The target was an integron protein from Sphingomonas.

Target sequence: MRSILLATFLLAGCNFATVESNVQTPDAQETPEALAPSARGVRVGEGGPGFAACQSQARVDGPQAGAGAVPMLDAPFDGAAMVVALPQGAALRVCTRTIDQRWLGVVVPREGVDCGVDARLDRPRTYAGPCASGWIAANAVRLTG

Starting minibinder sequence: QIIIIIILITIEQRLDQYFYQREQQIRQNNPNDPELERRLRQTADRVYDIFDRISRIIIRLLQ

Predicted complex (target, then binder):
Amino acid sequence: MRSILLATFLLAGCNFATVESNVQTPDAQETPEALAPSARGVRVGEGGPGFAACQSQARVDGPQAGAGAVPMLDAPFDGAAMVVALPQGAALRVCTRTIDQRWLGVVVPREGVDCGVDARLDRPRTYAGPCASGWIAANAVRLTG
Amino acid sequence: QIIIIIILITIEQRLDQYFYQREQQIRQNNPNDPELERRLRQTADRVYDIFDRISRIIIRLLQ
């Protein structure tokens, strides 16, 4: 019962009707410094409109971190490129996680900047705000709220 | 039930590998064409959106 119906659902996504044209800056030059877009975007709003776009708060606090920084990667697997190295105790907002739960998709708050992660979204979407986002090993993070 | 979760994990990993490798290939073969890379990212975003929606429904039904 379960196998054939699953394949059929892939074609019915309403996303085709939504033109996901990114907000395009007229780009010019490129830019940014370390904030290259990740190869796999971090989805936000998965809890629905009753919850913040990134529901959980956390800090870098993993047993593997030791005294060093923990890498935030541009995709949720070992060997992906590093977006930024995060120091111990760095505050994070957790937005999603992989199905095997080994990786958290996070946004790194930046002082003075509204990352948009407290907003309530009517549908899930890929994070496109001004703060860094990426993937960090779940065992290097402690949830605080 | 466990088999279905393993299938979903495998699909997720294969999608991650596929889009990551394609992005690297595009950068190597078309270094001055940012439009191709942008189109790949848009396609990937749509595919992951569909996959995430379907996988969450399936996981909820297994509870």

All structures and effects on binding described here were predicted by computation, and none was measured.

## Step 1: Position 12

Binder glutamate 12 was changed to phenylalanine. On the first helix, this glutamate had formed a salt bridge with target Arg40, contacted Thr98 and Ile99, and hydrogen-bonded to the Ile99 backbone. Predicted binding was greatly reduced, so the starting design remained the parent sequence, the best design so far. The variant could not be placed reliably on the target, probably because an aromatic ring supplies neither the charge nor the hydrogen bond.

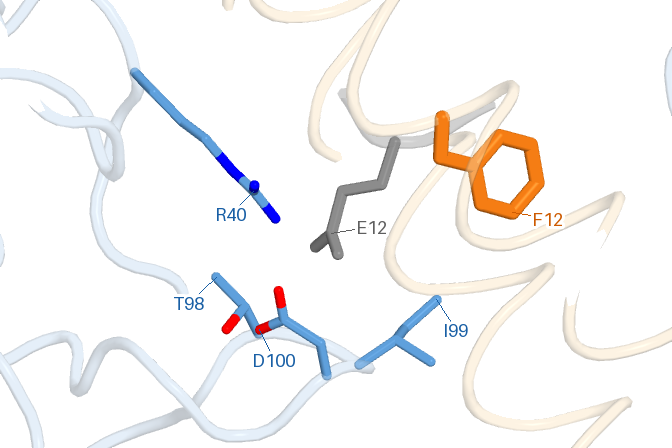
Glutamate 12 (gray) to phenylalanine (orange), overlaid on the parent pose, with target Arg40, Thr98, Ile99 and Asp100 in blue. In every panel, a dashed line is a polar contact in that particular model; the description keeps to bonds found in a majority of the models.

## Step 2: Positions 8 and 12

Leucine 8 to isoleucine was combined with glutamate 12 to arginine. Binder Leu8 had only grazed target Ile99, whereas Glu12 had paired with target Arg40. Predicted affinity fell sharply, and both substitutions were discarded. No dependable binding mode emerged. Repulsion between the new arginine and target Arg40 was a plausible cause, although this step did not separate the two changes.

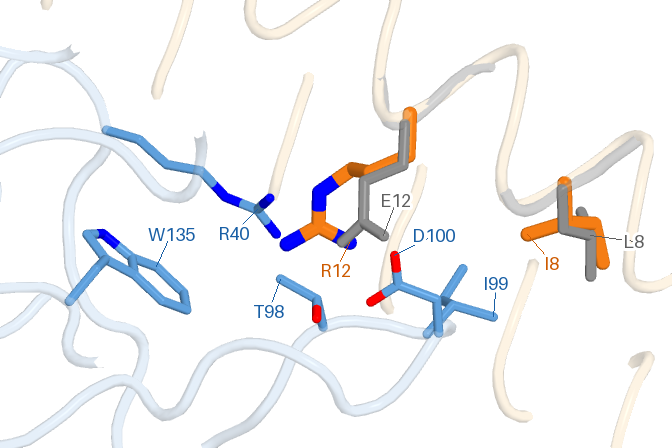
Glutamate 12 to arginine and leucine 8 to isoleucine, overlaid on the parent pose near target Arg40, Thr98, Ile99 and Asp100.

## Step 3: Positions 48 and 58

The binder's second helix received tyrosine 48 to glutamate and isoleucine 58 to glutamate. The original residues had rested against target Arg40 and Leu6, respectively. The pair was predicted to impair binding severely and was dropped. The resulting complex was too uncertain to interpret, but replacing an aromatic and an aliphatic side chain with acids may have removed useful packing.

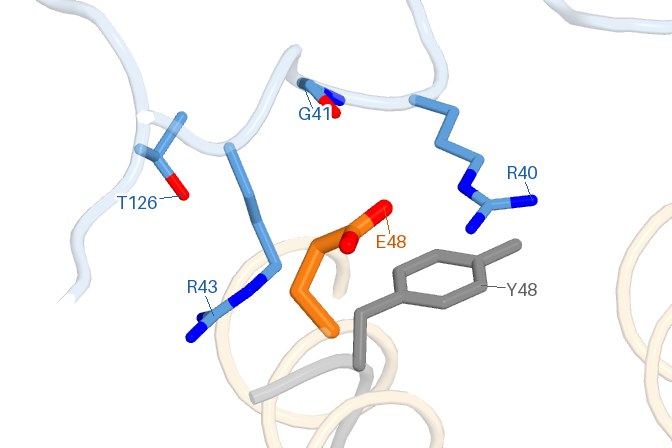
Tyrosine 48 to glutamate, overlaid on the parent pose near target Arg40, Gly41, Arg43 and Thr126.

## Step 4: Position 58

Binder isoleucine 58, which had contacted target Leu6, was changed to tryptophan. Predicted binding was essentially unchanged, and the parent sequence was kept. The tryptophan found no consistent partner, and the binder shifted, losing the salt bridge from its Asp52 to target Arg40 while its Arg53 moved away from target Arg43. The Leu6 contact appeared dispensable, making position 48 the likelier source of the loss in step 3.

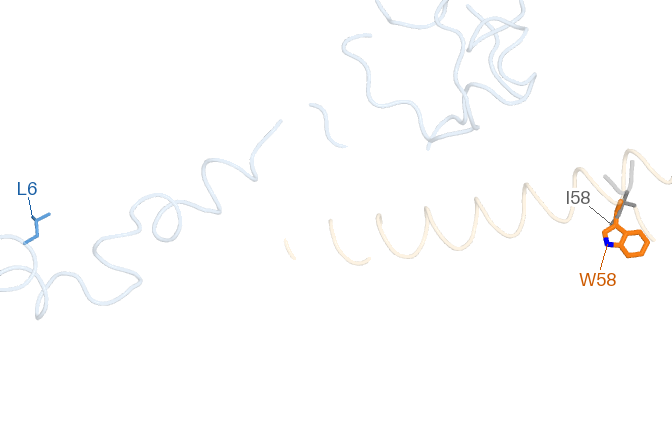
Isoleucine 58 to tryptophan, with target Leu6.

## Step 5: Position 16

Binder aspartate 16 was changed to leucine. The aspartate had formed a salt bridge with target Arg40 and lain against Pro76 and Phe77. A large fall in predicted affinity ruled the substitution out, and the binder had no well-defined placement. Leucine could in principle contact the proline and phenylalanine, so the missing negative charge was the more likely explanation.

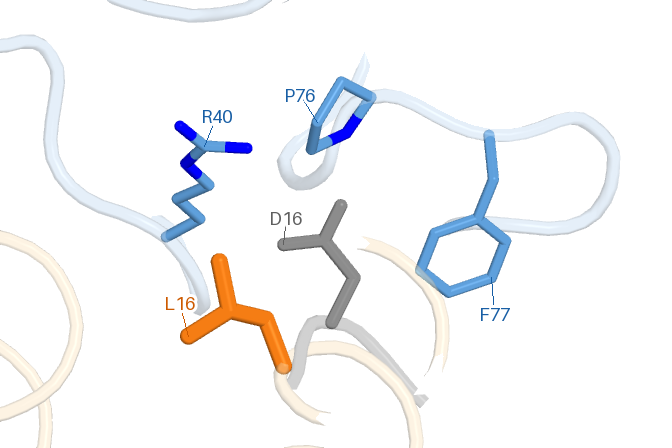
Aspartate 16 to leucine, overlaid on the parent pose near target Arg40, Pro76 and Phe77.

## Step 6: Positions 8 and 9

Leucine 8 to phenylalanine accompanied isoleucine 9 to histidine. The leucine had brushed target Ile99, and the isoleucine had sat against target Ile99 and Asp100. Predicted binding was reduced, and neither change was kept. Binder Phe8 still met target Ile99 only marginally, while His9 retained just the Asp100 contact. In the shifted pose, binder Tyr20 lost target Ala39, and binder Asp52 lost its bridge to Arg40. Poorer nonpolar coverage of Ile99 may have contributed, although neither substitution was isolated.

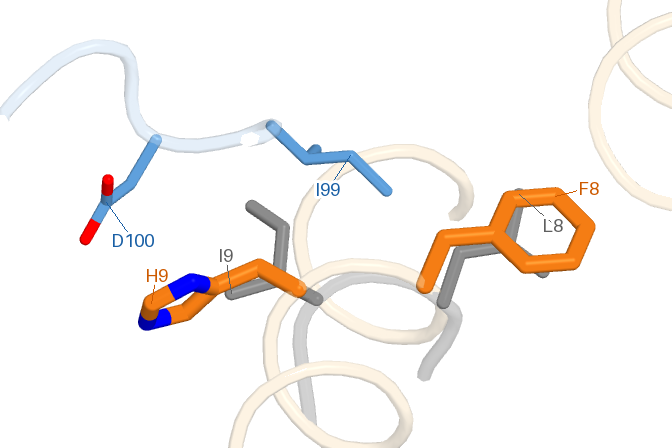
Isoleucine 9 to histidine and leucine 8 to phenylalanine near target Ile99 and Asp100, with the parent overlaid on the new pose.

## Step 7: Positions 12 and 38

This step introduced glutamate 12 to lysine and arginine 38 to valine. The glutamate had engaged target Arg40, Thr98 and Ile99, while the arginine had no persistent target contact. Predicted affinity fell steeply, leaving the parent sequence in place. No credible complex was obtained. As in step 2, a positive charge facing target Arg40 was the probable cause, though an effect of the valine could not be excluded.

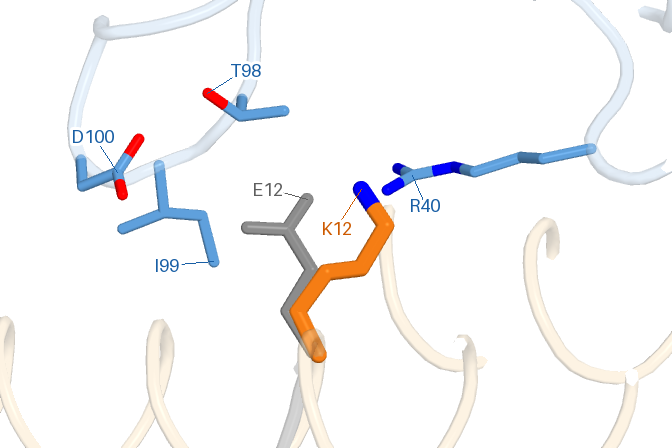
Glutamate 12 to lysine, overlaid on the parent pose near target Arg40, Thr98, Ile99 and Asp100.

## Step 8: Positions 9 and 38

Isoleucine 9 to methionine was paired with arginine 38 to lysine. Only the isoleucine had consistently touched the target, at Ile99 and Asp100. Predicted binding stayed about the same, and the pair was not adopted. Binder Met9 preserved both contacts, suggesting that another nonpolar chain could serve here. A shift removed the packing of binder Glu12 against target Arg40, the contact of binder Tyr20 with target Ala39, and the bridge from binder Asp52 to Arg40, at no evident net cost.

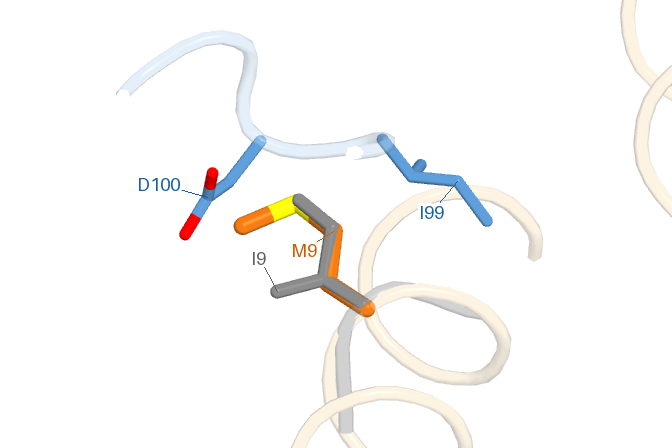
Isoleucine 9 to methionine near target Ile99 and Asp100, with the parent overlaid on the new pose.

## Step 9: Position 8

Leucine 8 to isoleucine was tested alone, at a binder position that had made glancing contact with target Ile99. There was no appreciable change in predicted affinity, and the parent sequence stood. After a shift, binder Ile8 and Ile59 both lay against target Ile99, and binder Ala44 replaced Tyr20 against target Ala39. Binder Glu12 also approached the like-charged target Asp100, perhaps offsetting the added packing. This neutral result implicated the arginine at position 12 in step 2.

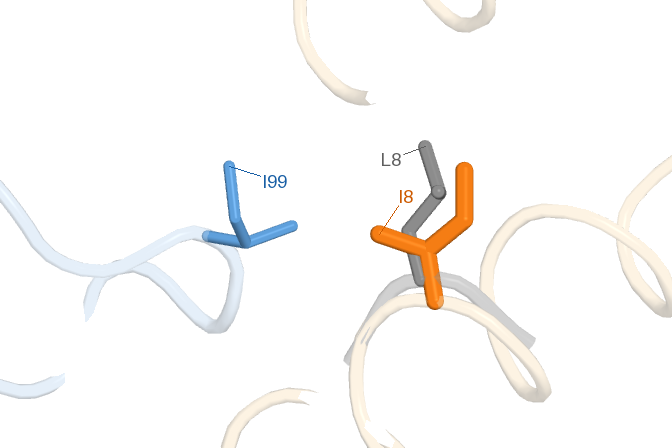
Leucine 8 to isoleucine, with target Ile99.

## Step 10: Positions 12 and 16

Glutamate 12 to isoleucine and aspartate 16 to leucine replaced two binder acids that had each paired with target Arg40. Predicted binding was strongly reduced, and the variant was set aside. Its position on the target was unresolved. In line with steps 1 and 5, nonpolar side chains seemed unable to stand in for these salt bridges.

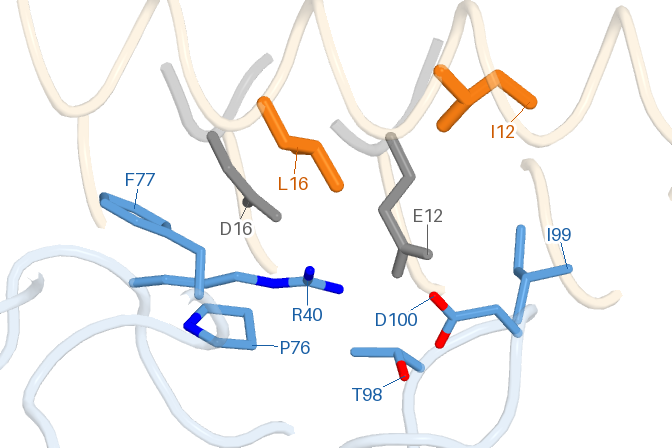
Glutamate 12 to isoleucine and aspartate 16 to leucine, overlaid on the parent pose near target Arg40, Pro76, Phe77, Thr98 and Ile99.

## Step 11: Position 7

Binder isoleucine 7, which had no regular contact with the target, was changed to arginine. Predicted affinity rose, and the variant became the parent sequence. The pose shifted, but Arg7 did not engage the target either, so the contacts did not explain the gain. A charged residue may simply have suited a position outside the interface better.

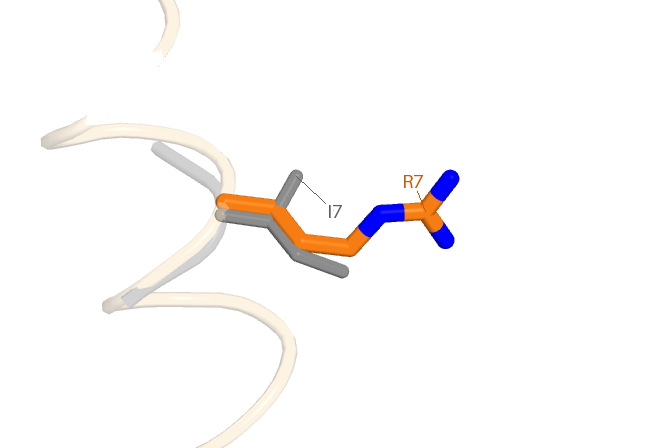
Isoleucine 7 to arginine, with no target residue close enough to be drawn.

## Step 12: Positions 48 and 52

Tyrosine 48 to glutamate was combined with aspartate 52 to lysine. The tyrosine had lain against target Arg40; the aspartate had bridged to that arginine, touched target Arg43 and sat near the like charge of target Glu46. The combination was predicted to impair binding greatly and was not retained. No trustworthy pose was found. Loss of the tyrosine, shared with step 3, was a likely factor, but the lysine's role remained unknown.

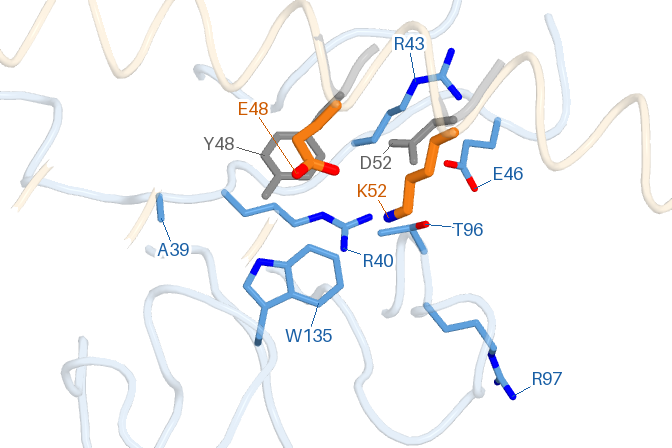
Aspartate 52 to lysine and tyrosine 48 to glutamate, overlaid on the parent pose near target Arg40, Arg43 and Glu46.

## Step 13: Position 48

Binder tyrosine 48, which had contacted target Arg40, was changed to aspartate. Predicted affinity fell far below that of the parent sequence, which was kept. The binding geometry could not be established. Although an acid might be expected to attract Arg40, this position apparently depended on the broad packing surface of the ring.

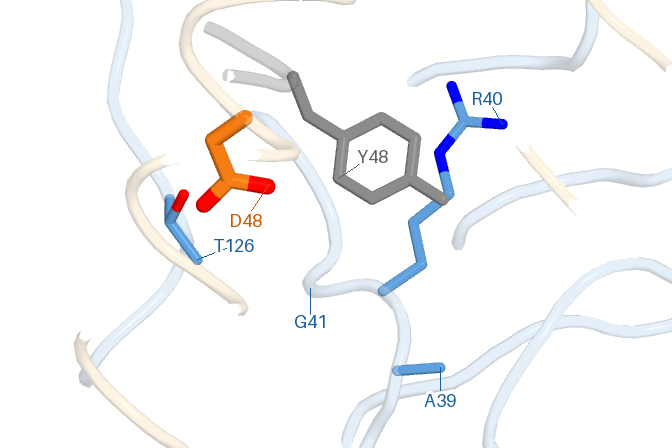
Tyrosine 48 to aspartate, overlaid on the parent pose near target Ala39, Arg40, Gly41 and Thr126.

## Step 14: Positions 42 and 52

Glutamine 42 to arginine accompanied aspartate 52 to asparagine. The glutamine had lacked a stable target partner, while the aspartate had engaged target Arg40 and Arg43 close to Glu46. Predicted binding was improved, and both substitutions entered the parent sequence.

Binder Arg42 made no lasting contact, but Asn52 hydrogen-bonded to target Glu46. In the adjusted pose, binder Ala44 met target Ala39, binder Asp45 hydrogen-bonded to target Thr126, and binder Asp49 settled against target Arg43. Binder Glu12 and Tyr20 lost packing against target Arg40 and Ala39, respectively. Exchanging charge repulsion for a hydrogen bond plausibly helped, although neither substitution was tested alone.

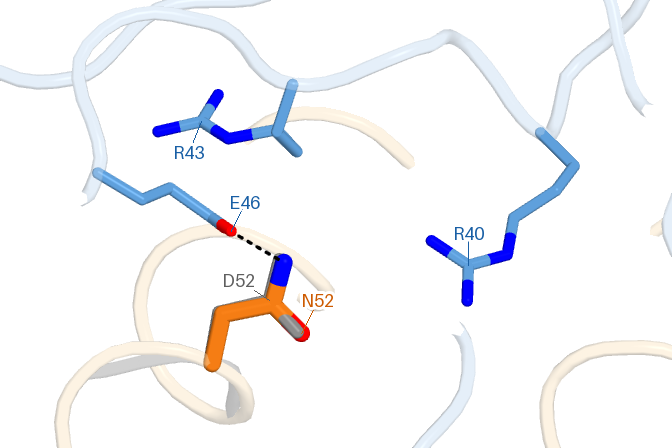
Aspartate 52 to asparagine near target Arg40, Arg43 and Glu46, with the parent overlaid on the new pose.

## Step 15: Positions 39 and 56

The binder received arginine 39 to leucine and arginine 56 to tyrosine. Its Arg39 had no sustained target contact, whereas Arg56 had lain against target Glu46 in a salt bridge. Predicted binding was much reduced, and the pair was discarded. The binder moved, and neither new residue engaged the target consistently. Loss of the salt bridge was the simplest explanation, though the leucine may also have contributed.

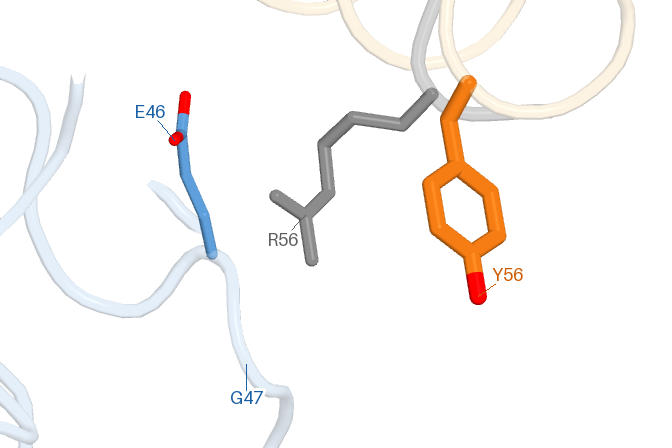
Arginine 56 to tyrosine, with target Glu46 and Gly47.

## Step 16: Positions 34 and 47

Proline 34 to isoleucine was paired with valine 47 to threonine. The proline had no regular target partner, and the valine had only skimmed target Thr8. Together they were predicted to improve binding, and both were carried forward. Neither new residue held a target contact. As the pose shifted, binder Arg27 replaced binder Arg41 in hydrogen bonding to the backbone of target Pro37. The contacts offered no clear explanation, although removing a proline may have steadied the second helix.

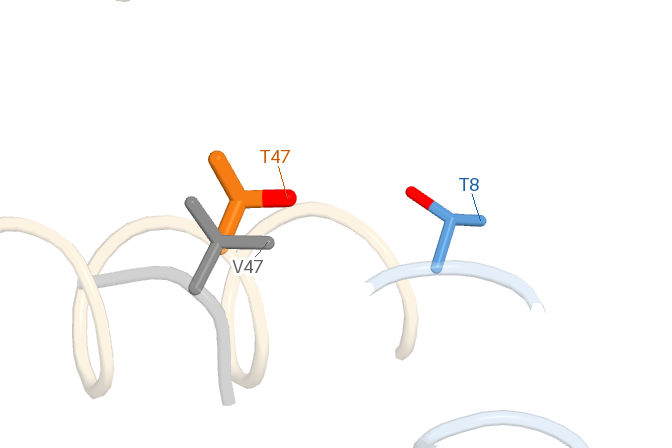
Valine 47 to threonine, with target Thr8.

## Step 17: Positions 23 and 41

Glutamate 23 to serine was combined with arginine 41 to serine. Both binder residues had contacted target Ser38 and Ala39, with the glutamate hydrogen-bonding to the target backbone at Ala39 and the arginine at Ala36. Predicted affinity fell substantially, so the parent sequence was retained.

Binder Ser23 and Ser41 scarcely reached target Ala39 and Pro37, respectively. Binder Tyr20 lost its contact and hydrogen bond with target Asp74, and took over the target Ala39 contact from binder Ala44. Added packing by binder Glu12 and Asp45 did not compensate. The serines were probably too short to hold this target loop, though their effects were not separated.

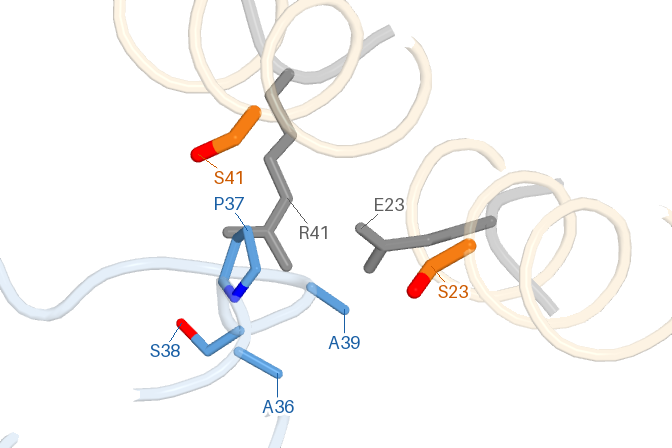
Arginine 41 to serine and glutamate 23 to serine, with target Ala36, Pro37, Ser38 and Ala39.

## Step 18: Positions 23 and 41

Glutamate 23 to valine and arginine 41 to glutamate replaced the same two binder residues that had hydrogen-bonded to the target loop. The result was a large reduction in predicted binding, and neither was kept. In a shifted pose, binder Val23 contacted target Ala39 without a hydrogen bond, and binder Glu41 only grazed target Ala36. Binder Tyr20 again exchanged target Asp74 for Ala39, which binder Ala44 lost. Both variants suggested that the backbone hydrogen bonds mattered, without showing which mattered more.

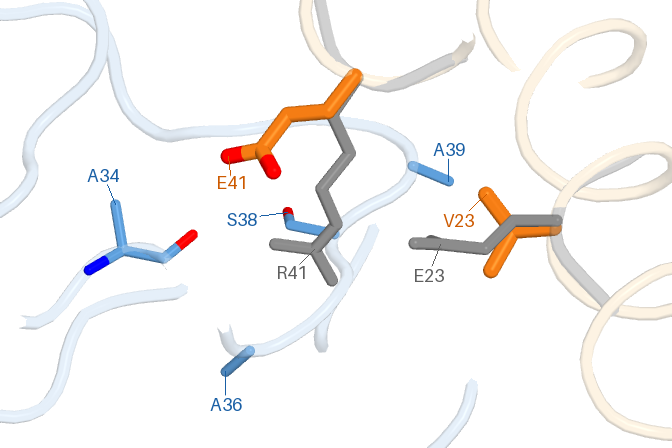
Arginine 41 to glutamate and glutamate 23 to valine near target Ala36, Ser38 and Ala39, with the parent overlaid on the new pose.

## Final design

The best design came from step 16, and its predicted binding was greatly improved over the start. It carried isoleucine 7 to arginine, proline 34 to isoleucine, glutamine 42 to arginine, valine 47 to threonine and aspartate 52 to asparagine.

Final sequence: QIIIIIRLITIEQRLDQYFYQREQQIRQNNPNDIELERRLRRTADRTYDIFNRISRIIIRLLQ

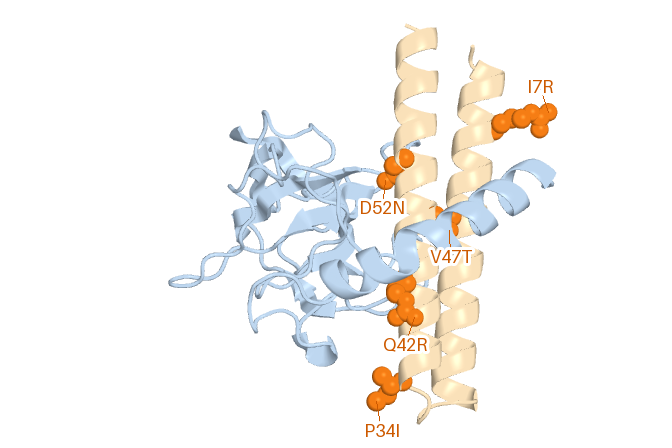
The final complex, with the target in pale blue, the binder in pale orange and side chains that differ from the start as orange spheres.

## What the predictions favored

The predictions favored surrounding target Arg40 with acids at binder positions 12 and 16 and a tyrosine ring at 48. A nonpolar chain at binder position 9, either isoleucine or methionine, suited target Ile99. The target loop from Ala36 to Ala39 was best served by long hydrogen-bonding side chains, binder Glu23 and Arg41. Near target Glu46, a neutral amide at binder position 52 and arginine at 56 were favored. The evidence for positions 9, 23, 41, 52 and 56 came only from paired substitutions.

Binder Tyr20 lay against the target loop around Asp74 and Phe77, and binder Asp45 and Asp49 paired with target Arg43, but none was varied. Binder positions 8 and 58 tolerated isoleucine and tryptophan, respectively, and some predicted gains arose outside the direct contacts. The changes to avoid were nonpolar or positive residues at binder position 12, leucine at 16, an acid at 48, and replacements that gave up the hydrogen bonds to the target loop backbone or the salt bridge to target Glu46.